Engineer: The target is the DUF1842 domain-containing protein from Caulobacter.

Its sequence is: MADDVEVCGEAAVAVQLVVGRLGMPGAPILRLELQIDGAGVNGVAEINQAVIGGRHRFEVSGEVGQAEQGRQIALSGQFTPAGQPPADFTAVLSVDDDWSGTGRFDYLQTHVQNVPVKAEG

The starting minibinder is: NLSKEEVKQIYLNLFGDFYNNYDSLTEKELEKYEKRLKEIIEAFYEAMEEEGDPSEEDYEFMRIMKDILKQIQKKLEEMRQ

Here is the predicted structure of the unmutated complex.
């Protein structure tokens, strides 16, 4: 019985993901550095959107669930724009075993939907 | 007539859907975006001339808009095979 749980302790997965249309000038791009441990997720998000200025880097947390063909990752976080109250961030990603798929994220007044997700090497 | 800031707001309001739906845009929708983007580029150029003293960010925005226009035109050519 001890053997049944000894390895459940850890094979935390570290992954770097890019969410957005990298080949589209001015498109909002979300970069994620995630540590996945069981169903839990913690990490750092960075949003870079050159057209409206601002680079935002902040902590995120969430959960990983199963989808028909891979994983669904749901993230939330907060950041404080200069001189403003804290703002919410959310994201939902649907990815396959290669960490490729589609996602959406919301920050400030920007609502990004239907964008590619892929692993960043 | 429009200020630089007003043009930037028009761009952001219009092109949010563009980025969100790019892979599914029809030829007709892309033609509408092409036309509108040309109008926005011209309006921003006029605003830059009227207000003067353009910043590095103003030039960057203009470059981005022109690059998007090229992408739209390339996609339209591909669709018109």
């Amino acid at each position: 019985m001890a053997d049944d749980v000894e390895v459940c302790g850890e094979a935390a997965v570290a992954v770097q993901l890019v969410v957005g249309r990298l080949g589209m000038p001015g498109a909002p791009i979300l970069r994620l550095e995630l540590q996945i441990d069981g169903a839990g997720v913690n990490g750092v998000a960075e949003i870079n959107q050159a057209v409206i200025g601002g680079r935002h880097r902040f902590e995120v947390s969430g959960e990983v669930g199963q989808a028909e063909q891979g994983r669904q990752i749901a993230l939330s976080g907060q950041f404080t724009p200069a001189g403003q109250p804290p703002a919410d961030f959310t994201a939902v990603l649907s990815v396959d075993d290669d960490w490729s798929g589609t996602g959406r994220f919301d920050y400030l007044q920007t609502h990004v939907q239907n964008v590619p997700v892929k692993a960043e090497g | 007539n429009l200020s630089k800031e007003e043009v930037k707001q028009i761009y952001l309001n219009l092109f949010g859907d563009f980025y969100n739906n790019y892979d599914s845009l029809t030829e007709k929708e892309l033609e509408k975006y092409e036309k509108r983007l040309k109008e926005i580029i011209e309006a921003f150029y006029e605003a830059m001339e009227e207000e003067g003293d353009p910043s590095e960010e103003d030039y960057e925005f203009m470059r981005i808009m022109k690059d998007i226009l090229k992408q739209i035109q390339k996609k339209l050519e591909e669709m018109r095979q």

Analyst: All structures and changes in binding here are predicted, not measured.

Engineer: What does the binder replacement N21Y do?

Analyst: Predicted binding is weaker than for the starting design. Position 21 is in helix 1, but neither version docks convincingly, so contacts cannot explain the difference.

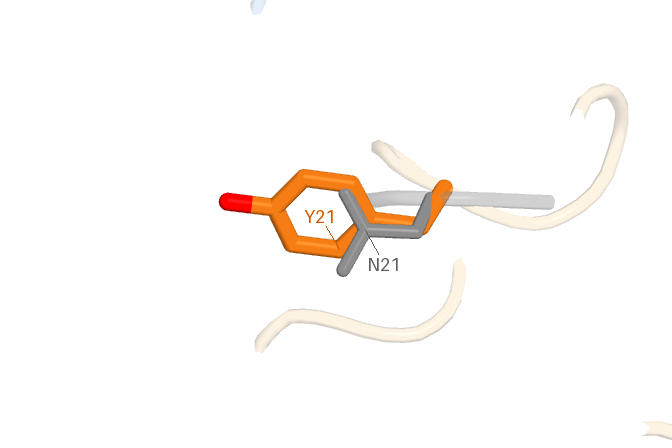
N21Y, with the old side chain gray and the new orange; target residues, blue in close-ups, are too distant to appear here. The close-ups each come from a single predicted structure, whose polar contacts are dashed; the discussion ignores those that don't recur across predictions.

Engineer: What about N20L in helix 1 with D67E in helix 3?

Analyst: The pair scores below the start, which remains the current lead. An amide becomes hydrophobic and an acid grows longer, but the binder's placement stays uncertain, as does the cause.

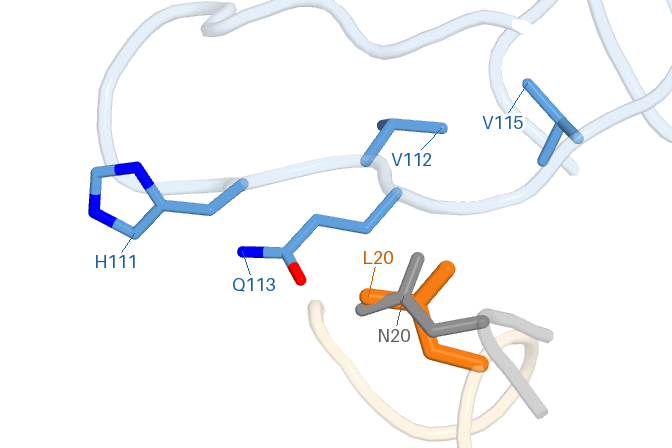
N20L, shown with target H111, V112, Q113 and V115.

Engineer: And Q71V, in helix 3?

Analyst: The modelled interaction gets stronger, and this design becomes the current lead. The binder now adopts a credible pose, with V71 against the target's M24 and P25. A compact, nonpolar valine probably suits that hydrophobic stretch of loop better than a flexible, polar glutamine.

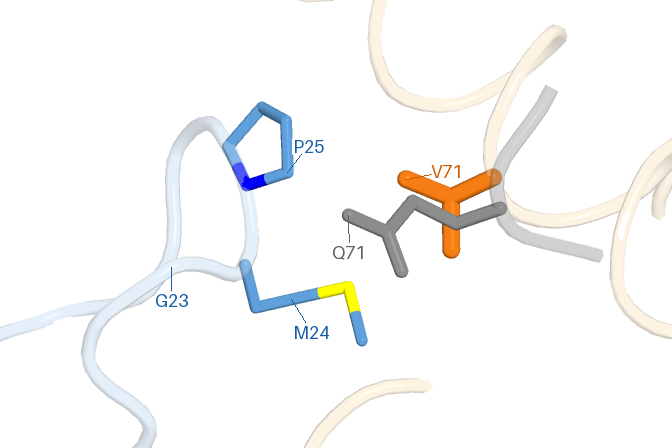
Q71V, with target G23, M24 and P25.

Engineer: What happens on adding K4R and F61L?

Analyst: That gives a better predicted binder, so both join Q71V in the current lead. Position 4, in helix 1, has no lasting target contact as lysine or arginine. In helix 3, leucine rests against target V51 just as phenylalanine did. The smaller side chain may fit more comfortably, but neither replacement can be credited separately.

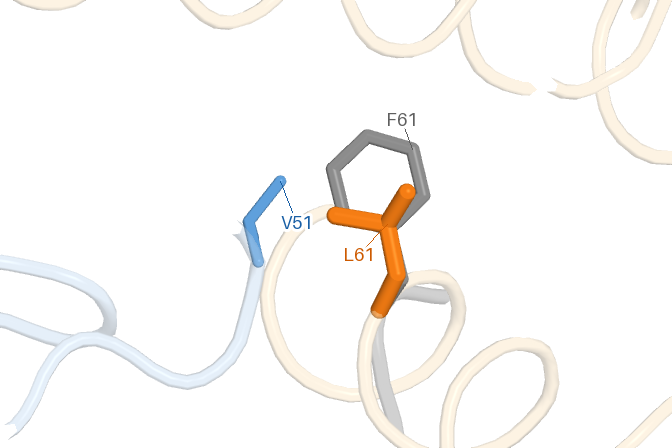
F61L, with target V51.

Engineer: How does D23Q fare?

Analyst: It is predicted to weaken binding greatly. The binder's D23, in helix 1, forms a salt bridge with target R21. Neutral glutamine cannot supply that charge pairing, and the design no longer docks reliably, suggesting that the bridge anchors it.

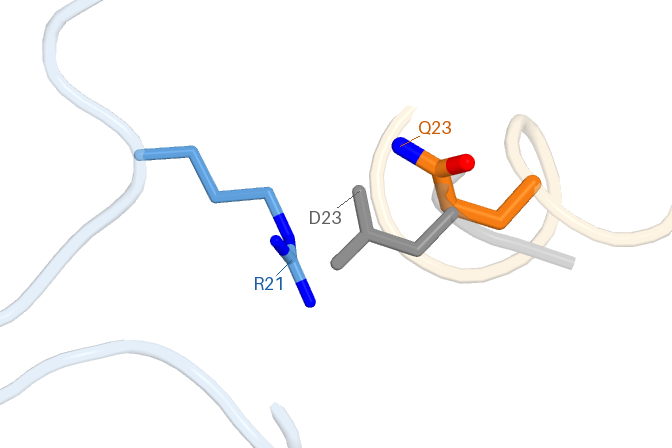
D23Q, with target R21.

Engineer: Suppose D23Q comes with D67Y?

Analyst: The design scores far below the current lead and has no dependable pose. Besides losing the salt bridge, it puts a bulky ring where the binder's D67 lay against target P25. D23Q is damaging alone, so the tyrosine's effect is unclear.

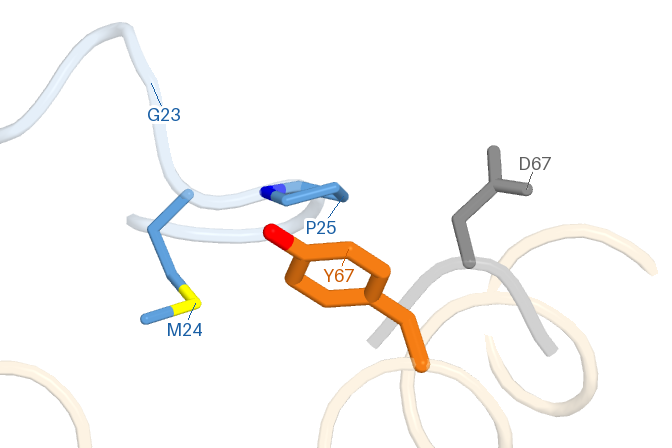
D67Y, with target G23, M24 and P25.

Engineer: What does N20D do?

Analyst: Predicted binding is weaker. The binder's N20 hydrogen-bonds to the backbone of H111 and Q113 in a target strand, and nestles against V112 and Q113. Aspartate keeps only the Q113 contacts. It has a similar shape, but its side chain cannot donate a hydrogen bond, which may explain the lost link to H111.

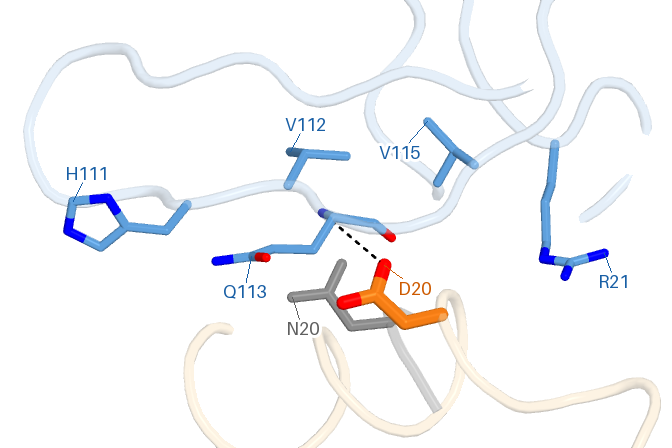
N20D, with target R21, H111, V112, Q113 and V115.

Engineer: And K8W together with D23Q?

Analyst: That is a much poorer predicted binder, with no clear placement. The binder's K8, in helix 1, has no stable target contact to lose. The missing salt bridge to target R21 could account for the drop, whatever tryptophan contributes.

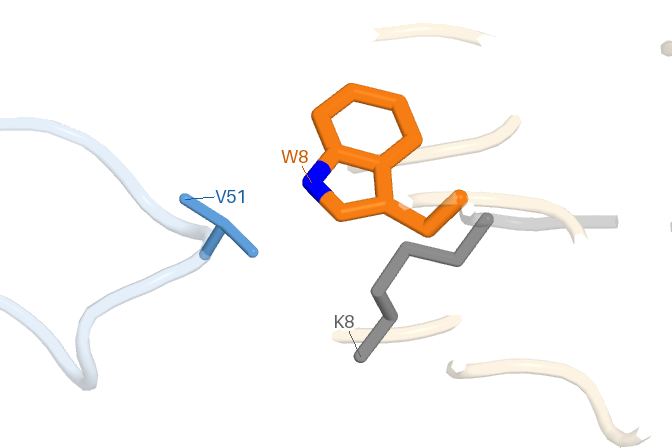
K8W, with target V51.

Engineer: How about Y19W in helix 1 with I64F in helix 3?

Analyst: The modelled interaction gets far weaker. The binder's Y19 lies along target M24, G26, A27 and P28, hydrogen-bonds to the backbone of P25 and G26, and bonds through its own backbone to R21. Binder I64 also meets P25. Enlarging both leaves the pose uncertain, perhaps by crowding this loop, though the tryptophan's share is unknown.

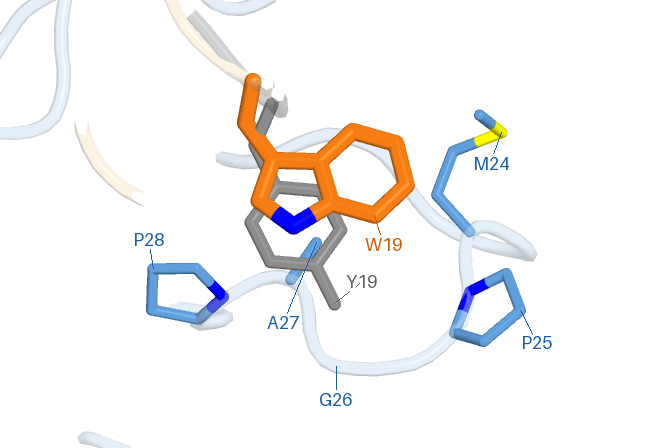
Y19W, with target M24, P25, G26, A27 and P28.

Engineer: What does N20L do alone on the current lead?

Analyst: It is predicted to weaken binding sharply, and the binder loses its defined placement. Leucine is close to asparagine in size, but its side chain cannot hydrogen-bond to the backbone of target H111 and Q113. Hydrophobic surface seems a poor substitute here.

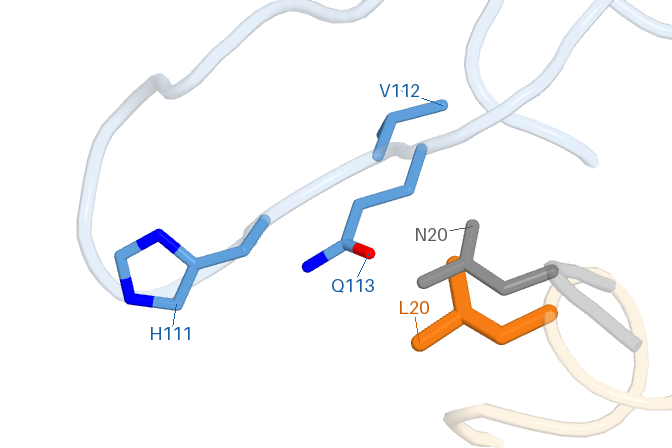
N20L, with target H111, V112 and Q113.

Engineer: And D23H?

Analyst: It scores far below the current lead. Histidine only grazes target R21, where aspartate made a salt bridge. A mostly neutral ring presumably offers the arginine much less attraction than a carboxylate does.

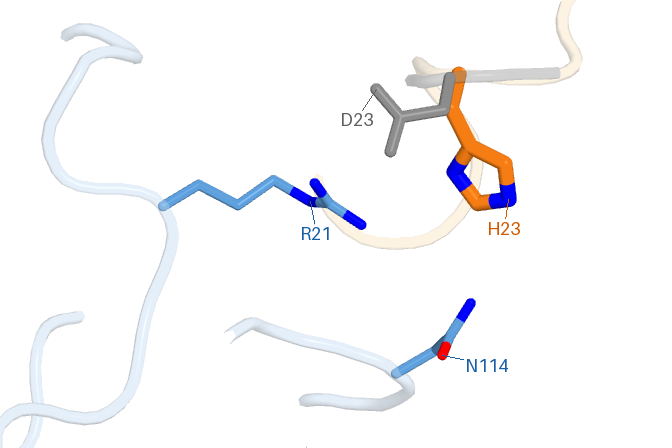
D23H, with target R21 and N114.

Engineer: What about I64F by itself?

Analyst: Predicted binding is much weaker. Phenylalanine keeps isoleucine's contact with target P25 and also reaches A50 and V51, so the contacts do not explain the loss. The ring may fit awkwardly between these loops; touching more residues need not mean fitting better.

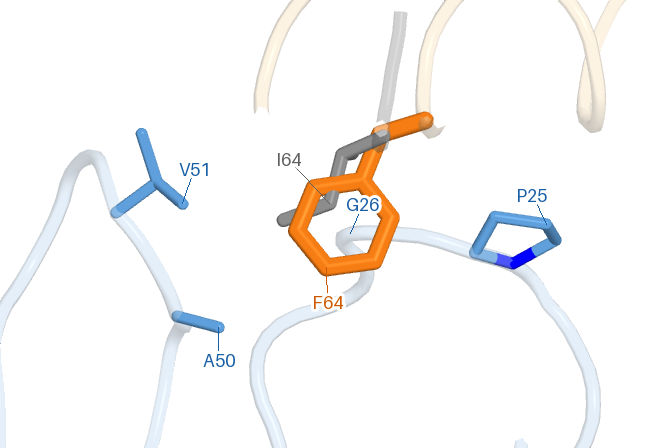
I64F, with target P25, G26, A50 and V51.

Engineer: How does D23P compare?

Analyst: It makes a poorer predicted binder than the current lead. Proline sits against target R21 but cannot pair with its charge. That packing might be why the loss is smaller than with glutamine or histidine.

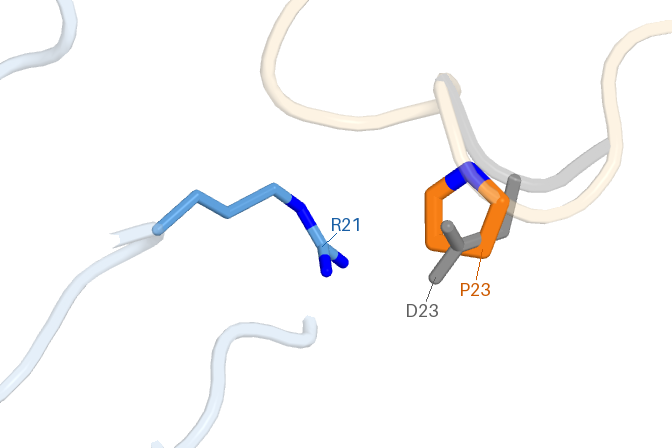
D23P, with target R21.

Engineer: What comes of N20T?

Analyst: The modelled interaction gets much weaker, and no trustworthy pose emerges. Threonine is polar, but shorter and branched near the backbone, so it probably cannot reproduce asparagine's hydrogen bonds to target H111 and Q113.

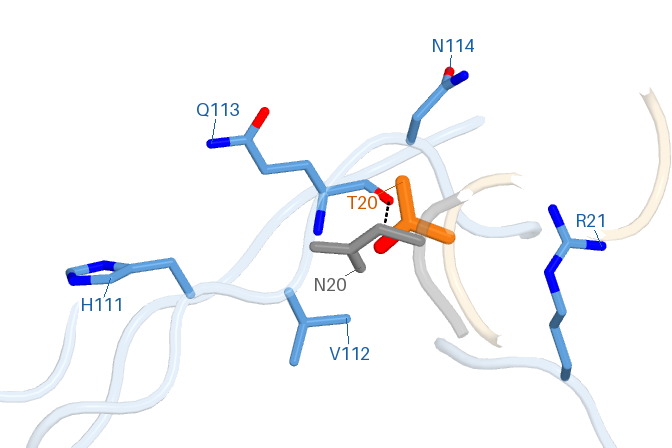
N20T, with target R21 and H111 through N114.

Engineer: And N20Q paired with E57Q?

Analyst: Together they score far below the current lead. Q20 still touches target Q113 and its backbone bonds to target R21, but the hydrogen bonds to the strand disappear. In helix 3, E57 had no persistent contact, and Q57 merely brushes target A50, V51 and G53. The extra length at position 20 may misplace the amide, although neither replacement is isolated.

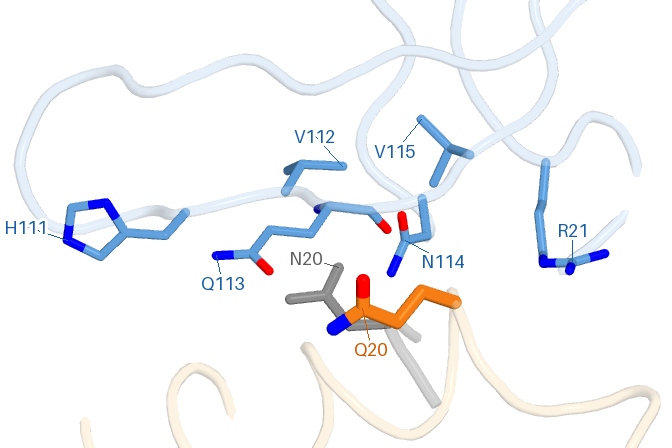
N20Q, with target R21 and H111 through V115.

Engineer: What about N20W?

Analyst: Predicted binding is weaker. Tryptophan leans on target V112 and V115 and bonds through its backbone to target R21, but gives up the hydrogen bonds to the strand. Elsewhere, binder Y11 gains contact with target I52 while binder L61 loses target V51. The new packing appears to compensate only partly.

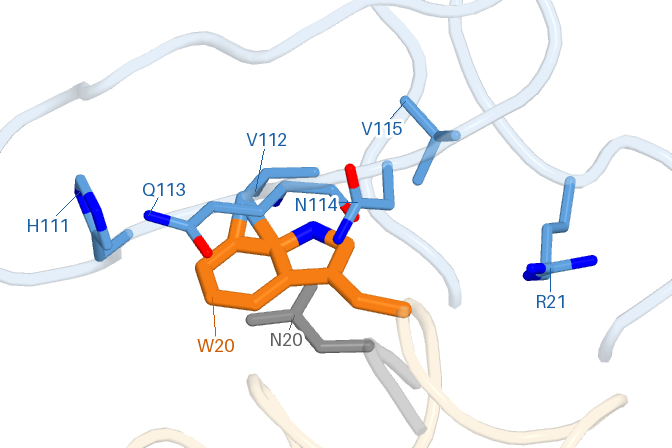
N20W, with target R21 and H111 through V115.

Engineer: What does G16M do, in helix 1?

Analyst: It is predicted to strengthen binding greatly and is carried into the current lead. Glycine had no consistent target contact, whereas methionine reaches target P28, T110 and V112. Its flexible, nonpolar side chain probably fills a space between loop and strand, and may also steady the helix. Nearby, binder F15 gains contact with target M24 and A27. Binder Y19 trades its earlier hydrogen bonds for one to the backbone of target R21.

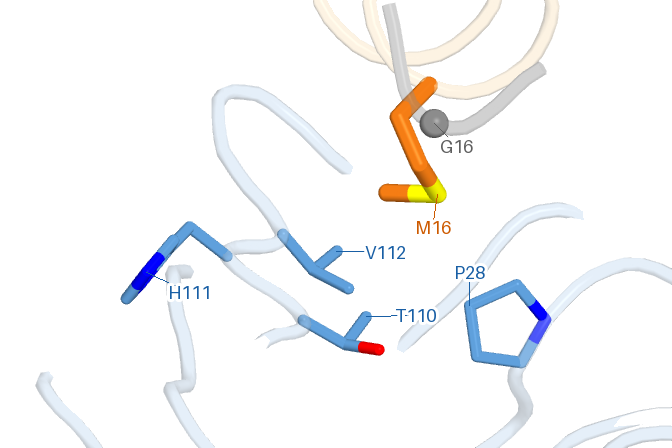
G16M, with target P28, T110, H111 and V112.

Engineer: And N13K, in the same helix?

Analyst: Predicted binding is essentially unchanged, so the current lead keeps N13. Neither side chain engages the target steadily, which is consistent with the added charge mattering little.

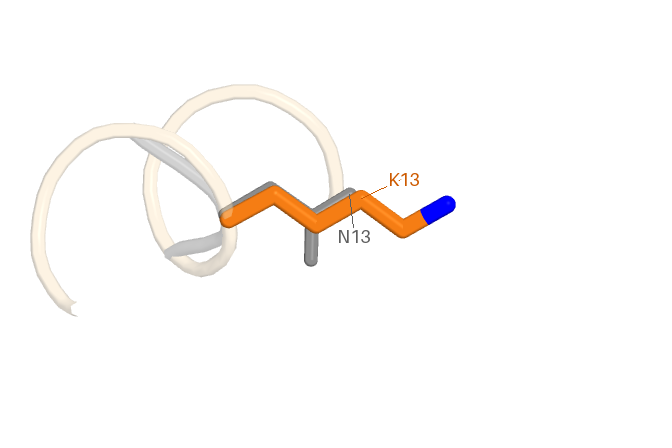
N13K, with no target residue near enough to be shown.

Engineer: Which design is best overall?

Analyst: The one carrying K4R, G16M, F61L and Q71V. It is a far better predicted binder than the start, with a confidently modelled interface.

Its sequence is: NLSREEVKQIYLNLFMDFYNNYDSLTEKELEKYEKRLKEIIEAFYEAMEEEGDPSEEDYELMRIMKDILKVIQKKLEEMRQ

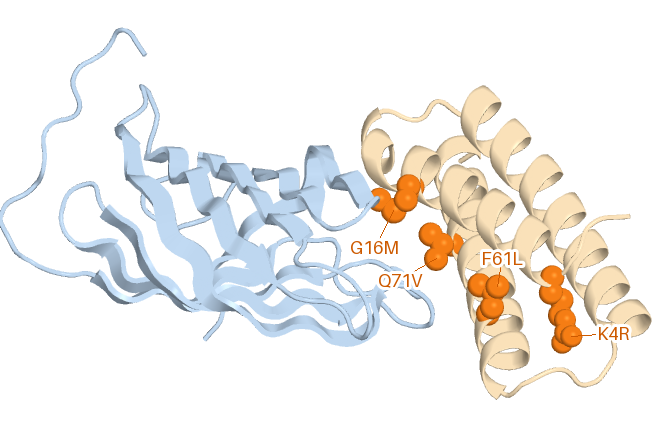
The final complex, with the target pale blue, the binder pale orange and side chains that differ from the start as orange spheres.

Engineer: So what does this target want from a binder?

Analyst: The predictions favor nonpolar packing around the target loop from M24 to P28. Binder helix 1 supplies F15, F18, Y19 and Y22, and helix 3 supplies I64, I68 and V71. The clearest gains come from methionine at 16, spanning loop and strand, and compact valine at 71. Binder L12 and E60 cover target I52 and V51, respectively.

They also favor precise polar partners: asparagine at binder position 20 for the backbone of target H111 and Q113, and aspartate at 23 for target R21. Every alternative tried at either position gives a poorer predicted binder. They argue against removing that negative charge, altering that amide's reach or chemistry, and enlarging binder I64 to phenylalanine.